Target, a DUF6197 family protein from Streptomyces (possibly a single domain of it): MQAPPPERILELMAQRIEEVGLYHGTDPHHDRGVAVPPTVIGAWDWARGKTRPDWRTREDRSLWDDFHTACFEALHCLAVHCARGELDAPAWWQVGQKAWESHVVAVWGEFQNAEDAVATIRVAALDMRLAS

Starting binder, a 121-residue nanobody, numbered sequentially rather than by an antibody scheme: EVQLVESGGGLVQPGGSLRLSCAASGSISRFIMMAWYRQAPGKGRELVAGILGSDFPSYADSVKGRFTISRDNAKNTLYLQMNSLRPEDTAVYYCAFSTRPTTKSSGFDYWGQGTLVTVSS

Backbone model:
Amino acid sequence: MQAPPPERILELMAQRIEEVGLYHGTDPHHDRGVAVPPTVIGAWDWARGKTRPDWRTREDRSLWDDFHTACFEALHCLAVHCARGELDAPAWWQVGQKAWESHVVAVWGEFQNAEDAVATIRVAALDMRLAS
Amino acid sequence: EVQLVESGGGLVQPGGSLRLSCAASGSISRFIMMAWYRQAPGKGRELVAGILGSDFPSYADSVKGRFTISRDNAKNTLYLQMNSLRPEDTAVYYCAFSTRPTTKSSGFDYWGQGTLVTVSS
């Protein structure tokens, strides 16, 4: 039992958006994570759900830590591609780097159609695969 | 090509208020990141406020609570409401727009020419 590679998370995101489309908006009634079509962050949540370890491994903290690391490495790689470069949280952003990167991906996704989002996500996945 | 023109600068006493405008020559709806920078004499250009998308403003610590950034896509304008102004707010203020979610000045592709704000007793 092994954590997924980060590029697998990204590839599943792209497949989901390609199959069911991309939702734009911040409607509080849109149930992110289960709604169809998803936001980009909703597709990331869906991909995490498809790749999470079996609940029977819940005592294997190394496996679950590796899983969470892979999920956020995927998100980090996508955030860098959205910005076309390094993406340090500004000094006045007090919530931390992971929250900043989530925020960036979420807002970026609101400016994309499904095809462009999928293209960017797949480039990020390829770059992660080639770097490994 | 979009052109940006700042306005609303001027001379104001400490404690006063100003509202800066950055008028764009075209639609601003495609800009993911919009920001105000300032440059005081003899100093580097510093980020004052940014707005990511329509809903996520952020501020430098030195202006937090006193300044408010906003955008109006219908008027193709970015605003900076500056309240409780201090002498250290004296600077040339620039607006900058990007189609990318950048936090660095090099990531902004469109810049205005600047508007001078002088806060003096």

The site was a largely helical, aromatic-rich surface. The nanobody's CDR1 lay against target Trp108 and Phe111, CDR2 covered target Trp92, Trp100, His103, Val104 and Val107, and CDR3 reached target Cys82, Ala83, Arg84 and Asp88. However plausible they look, all structures and binding effects here were computed, not measured.

The first candidate was p.Gly53Ala, at a CDR2 glycine that grazed target Val107 and Phe111. So, the variant versus the starting design: it was predicted to bind more weakly. It could not be placed on the target with confidence. Alanine adds only a methyl group, which suggested either very little room here or a loop shape that relied on glycine's backbone freedom.

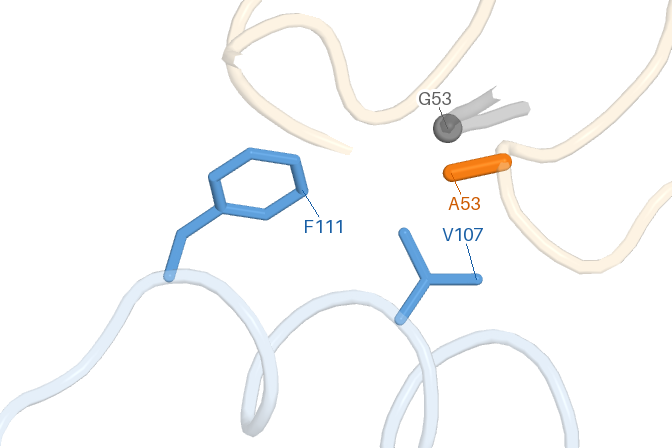
Close-up of p.Gly53Ala with target Val107 and Phe111, showing the old side chain in gray, the new one in orange and target residues in blue. In every panel, a dashed line is a polar contact in that particular model; the text goes by what most predictions agree on, which may be fewer bonds.

The substitution p.Gly53Arg put a long, positively charged side chain at the same spot beside target Val107 and Phe111. I'd call it a predicted loser for binding the target. No reliable complex emerged. Burying a charge against those hydrophobic residues could have been costly, but the alanine result pointed to the loss of glycine as a sufficient explanation.

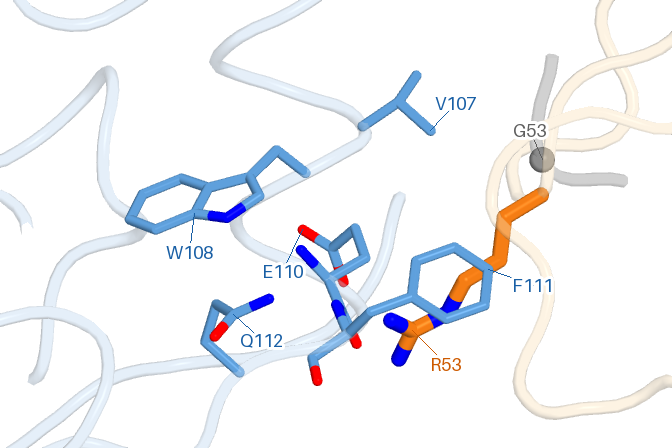
The p.Gly53Arg variant laid onto the earlier pose, with target Val107, Trp108, Glu110, Phe111 and Gln112.

Next came p.Ser98Thr, at a CDR3 serine with no lasting contact with the target. For predicted binding, it was harmful. The variant's position on the target was uncertain, and contacts offered no explanation. Threonine's branched side chain may have disturbed the base of the loop.

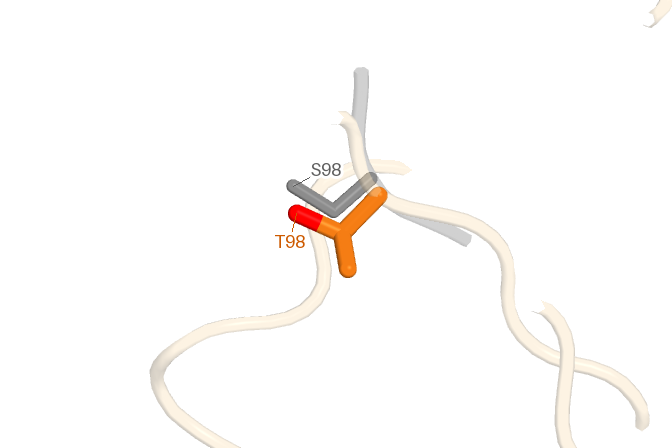
Close-up of p.Ser98Thr, with no target residue near enough to draw.

In CDR1, p.Ile32Thr replaced an isoleucine that rested against target Trp108 and Phe111. The variant was predicted to bind less tightly than the working design, still the starting sequence. Its binding geometry was left unresolved. Threonine keeps the branching but is shorter and carries a hydroxyl, so it probably covered the two aromatic rings less well.

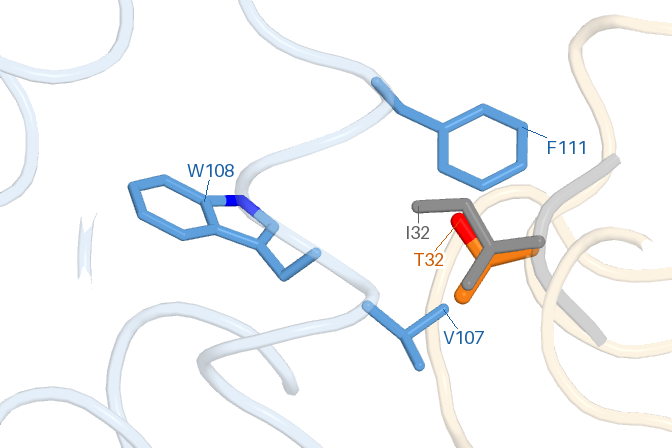
The p.Ile32Thr variant laid onto the earlier pose, with target Val107, Trp108 and Phe111.

With p.Gly53Tyr, an aromatic ring was introduced where the binder's glycine had brushed target Val107 and Phe111. Relative to the working design, this made the nanobody a poorer binder in the prediction, with no trustworthy pose. Tyrosine can pair well with phenylalanine, but only if the space and backbone allow it, and apparently they did not.

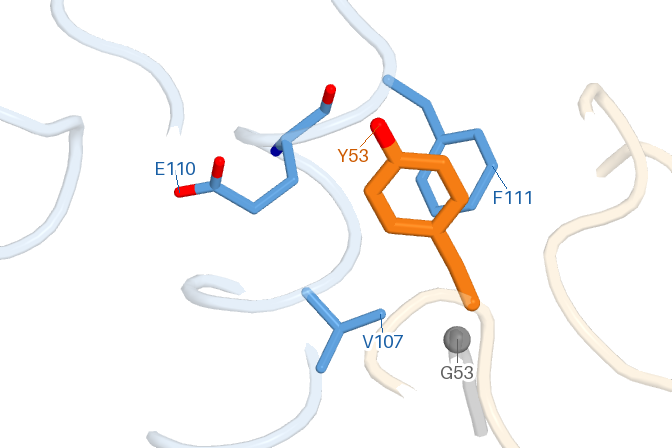
The p.Gly53Tyr variant laid onto the earlier pose, with target Val107, Glu110 and Phe111.

The candidate p.Leu52Ile altered a CDR2 leucine nestled among target Trp100, His103, Val104 and Val107. Set against the working design, it was expected to bind more weakly. No dependable binding mode was found. The two residues have the same size and similar hydrophobicity, but isoleucine branches closer to the backbone, so shape seemed to matter here.

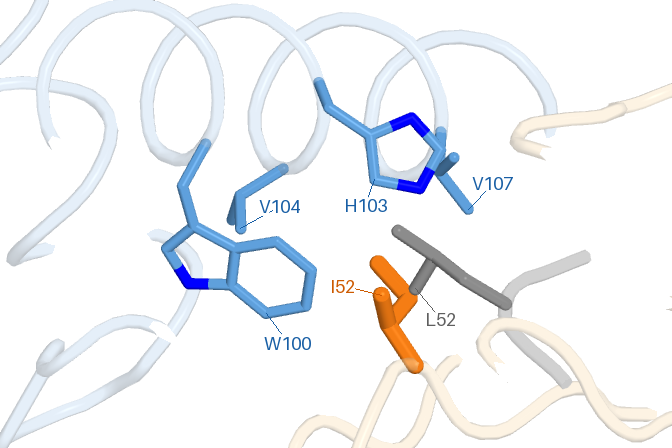
Close-up of p.Leu52Ile with target Trp100, His103, Val104 and Val107.

Then p.Leu52Ser exchanged that leucine, with its contacts to target Trp100, His103, Val104 and Val107, for a small polar residue. I'd call this a loss for predicted binding. Again the complex was poorly defined. Serine presumably left the hydrophobic patch uncovered, and with the isoleucine result it suggested a need for both leucine's bulk and its shape.

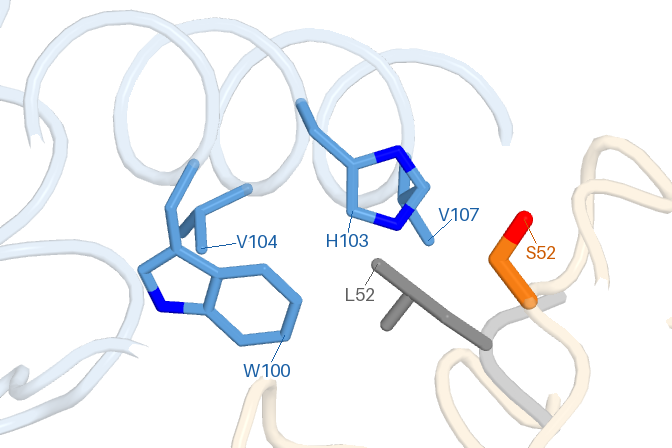
Close-up of p.Leu52Ser with target Trp100, His103, Val104 and Val107.

In CDR3, p.Arg100Leu replaced an arginine that lay against target Ala83 and Arg84. For predicted binding, the substitution was highly beneficial, and this candidate became the working design. Binder Leu100 stayed against target Arg84 but no longer reached Ala83. The gain probably came from removing a positive charge beside another positive charge, while keeping a hydrocarbon surface to meet the aliphatic stem of the target's arginine.

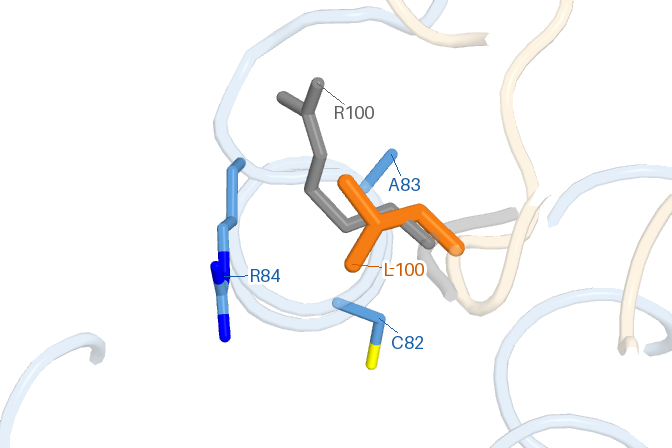
Close-up of p.Arg100Leu with target Cys82, Ala83 and Arg84.

On that background, p.Asp55Ser removed a negative charge from CDR2, at a residue with no persistent target contact. The variant was computed to bind far less tightly than the working design. It lacked a convincing pose, and the contacts did not explain why. Aspartate often stabilizes turns by hydrogen bonding to nearby backbone, and it may have done so here.

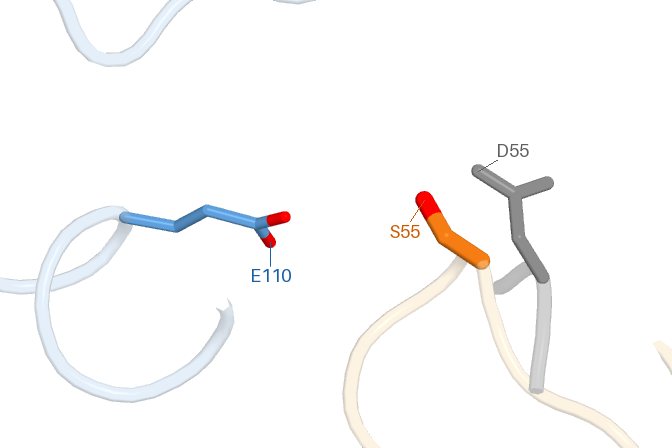
Close-up of p.Asp55Ser with target Glu110.

The substitution p.Gly53Ala was then tried with binder Leu100 in place, when the glycine lightly touched only target Val107. Relative to the working design, it made a much poorer predicted binder. The placement was once more unreliable. The change in CDR3 had evidently not relaxed whatever constraint acted on this part of CDR2.

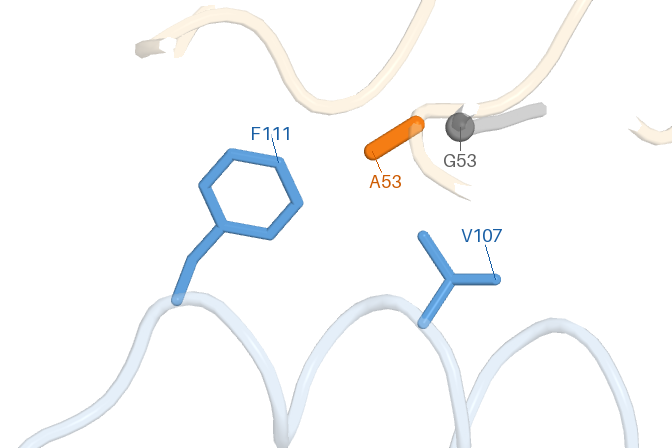
The p.Gly53Ala variant laid onto the earlier pose, with target Val107 and Phe111.

In CDR1, p.Ser29Thr added a methyl group to a serine in marginal contact with target Phe111. So, this variant versus the working design: its modelled binding was weaker. Binder Thr29 kept the same faint contact with target Phe111, which left the decline unexplained. A shift in the loop's preferred conformation was one possibility.

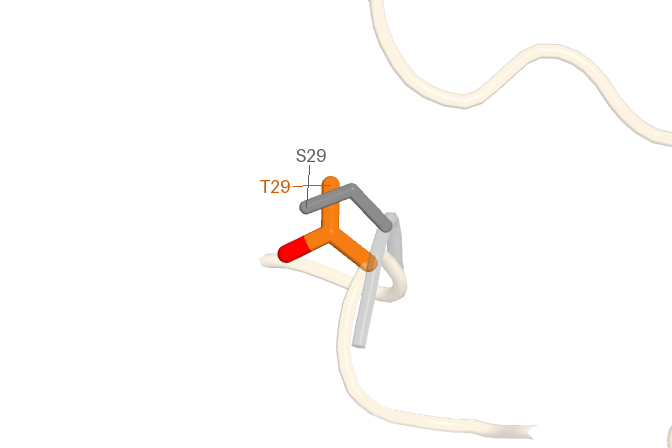
Close-up of p.Ser29Thr, with no target residue near enough to draw.

The candidate p.Pro101Met replaced the CDR3 proline that sat against target Cys82, Ala83 and Val104. I'd call it a heavy loser for predicted binding. The variant could not be positioned with any assurance. Proline both restrains the backbone and presents a compact nonpolar ring, and the longer, flexible methionine probably reproduced neither feature despite being hydrophobic.

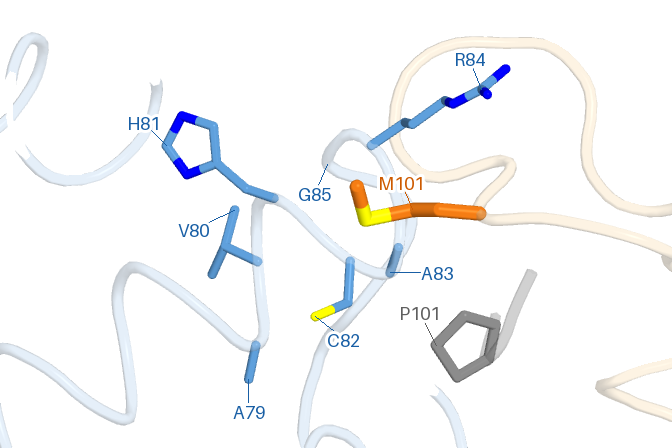
The p.Pro101Met variant laid onto the earlier pose, with target residues from Ala79 to Gly85.

With p.Phe31Lys, a charged chain replaced a CDR1 phenylalanine that only skimmed target Phe111. For expected binding, this was very harmful. No well-supported complex was obtained. So light a contact hardly accounted for the size of the loss. The ring may have supported CDR1 from within, or lysine may have been ill suited to the nonpolar surroundings.

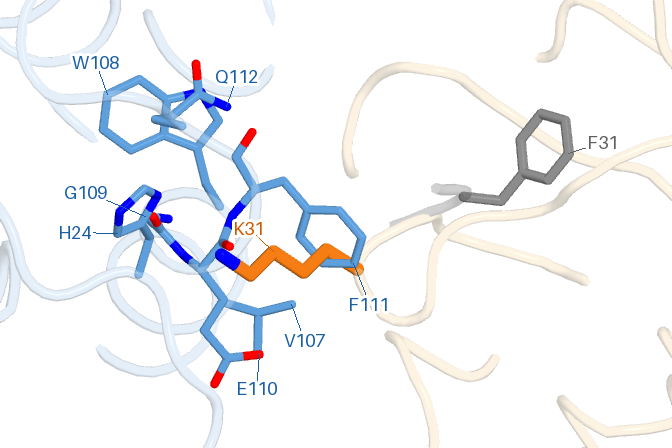
The p.Phe31Lys variant laid onto the earlier pose, with target His24 and residues from Val107 to Gln112.

Next was p.Ser58Asp in CDR2. In the working design, this serine hydrogen bonded to the backbone of target Trp92 and lay against both Trp92 and Trp93. The variant was predicted to bind far less tightly. Binder Asp58 touched target Trp93 and Gln94 and hydrogen bonded to the Gln94 backbone, but lost Trp92. The new bond apparently did not compensate, perhaps because a carboxylate is costly to bury beside tryptophans and, unlike serine, cannot donate a hydrogen bond.

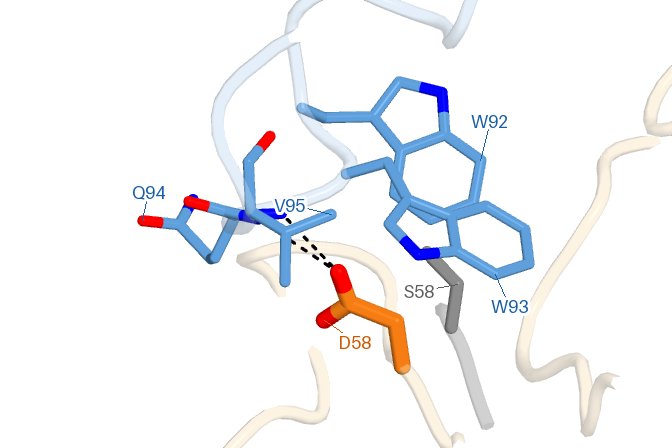
Close-up of p.Ser58Asp with target Trp92, Trp93, Gln94 and Val95.

The substitution p.Phe108Met changed a phenylalanine late in the binder's CDR3 that made no regular contact with the target. Relative to the working design, it made a much better predicted binder, and it was carried forward alongside p.Arg100Leu. Binder Met108 also stayed clear of the target, but the CDR2 contacts shifted. Binder Leu52 gained target Trp93 and gave up His103 and Val104, while binder Phe56 gained target Trp93 and Trp100 and gave up Val107. The benefit therefore seemed indirect: the more pliable methionine may have let the loops settle so that CDR2 engaged the tryptophans more fully.

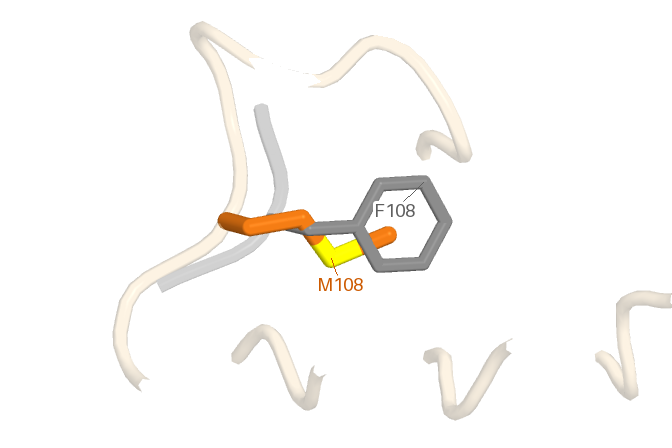
Close-up of p.Phe108Met, with no target residue near enough to draw.

On the doubly substituted binder, p.Gly53Asp placed a short acidic side chain where the glycine just reached target Val107. Compared with the working design, the variant was expected to bind much more weakly. Its pose remained in doubt. Small, aromatic, basic and acidic replacements had now all fared badly, which argued for a limit of space or backbone geometry more than a problem with any one chemistry.

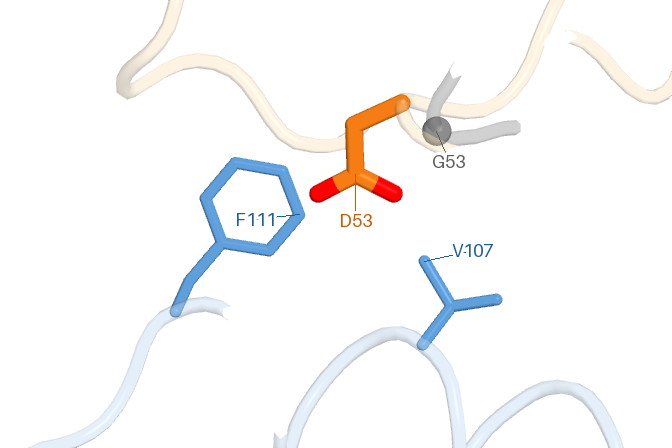
The p.Gly53Asp variant laid onto the earlier pose, with target Val107 and Phe111.

The candidate p.Gly50Val added a branched side chain at the start of CDR2, where glycine made glancing contact with target Trp92 and Trp93. I'd call it a major loss for predicted binding. Binder Val50 only brushed target Trp93, and binder Met33, Leu52 and Phe56 all lost their hold on that tryptophan. Binder Leu52 returned to target His103 and Val104, and binder Phe56 to target Val107, largely undoing the shift seen with p.Phe108Met. Valine probably occupied room that target Trp93 needed in order to sit among these residues.

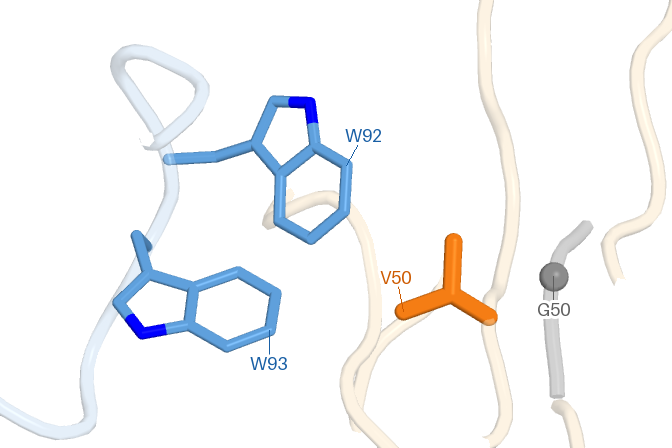
Close-up of p.Gly50Val with target Trp92 and Trp93.

The best design overall was p.Arg100Leu + p.Phe108Met, which had a confidently modelled interface and was predicted to bind far better than the starting nanobody.

Final sequence: EVQLVESGGGLVQPGGSLRLSCAASGSISRFIMMAWYRQAPGKGRELVAGILGSDFPSYADSVKGRFTISRDNAKNTLYLQMNSLRPEDTAVYYCAFSTLPTTKSSGMDYWGQGTLVTVSS

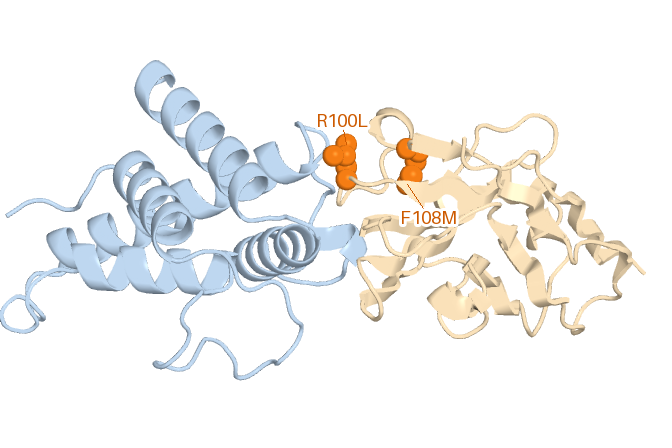
The whole final complex, with the target in pale blue, the binder in pale orange and the side chains of p.Arg100Leu + p.Phe108Met as orange spheres.

Taken together, the predictions favored close-fitting hydrophobic cover for this target's aromatic residues. Binder Met33, Leu52 and Phe56 gathered around target Trp93, with Leu52 also meeting target Trp100 and Val107, and Phe56 meeting target Trp100 and His103. Binder Ile32 covered target Trp108 and Phe111, and framework Leu47 met target Trp92. Binder position 58 did best with a small, neutral serine that hydrogen bonded to the backbone of target Trp92.

In CDR3, the predictions favored an uncharged leucine at position 100 beside target Arg84, a compact proline at 101 against target Cys82, Ala83, Val104 and Trp108, and methionine over phenylalanine at 108, away from the interface. Binder Thr102, Thr103 and Ser106 supplied hydrogen bonds to the acidic target pair Glu86 and Asp88, although no substitution tested their importance.

The predictions disfavored replacing binder Gly53, adding bulk at Gly50, making Ile32 or Leu52 polar, and placing a charge at 31, 58 or 100. Even conservative changes at binder Ser29, Leu52 and Ser98 lowered predicted binding, and Phe31 and Asp55 were best retained despite having little or no contact with the target.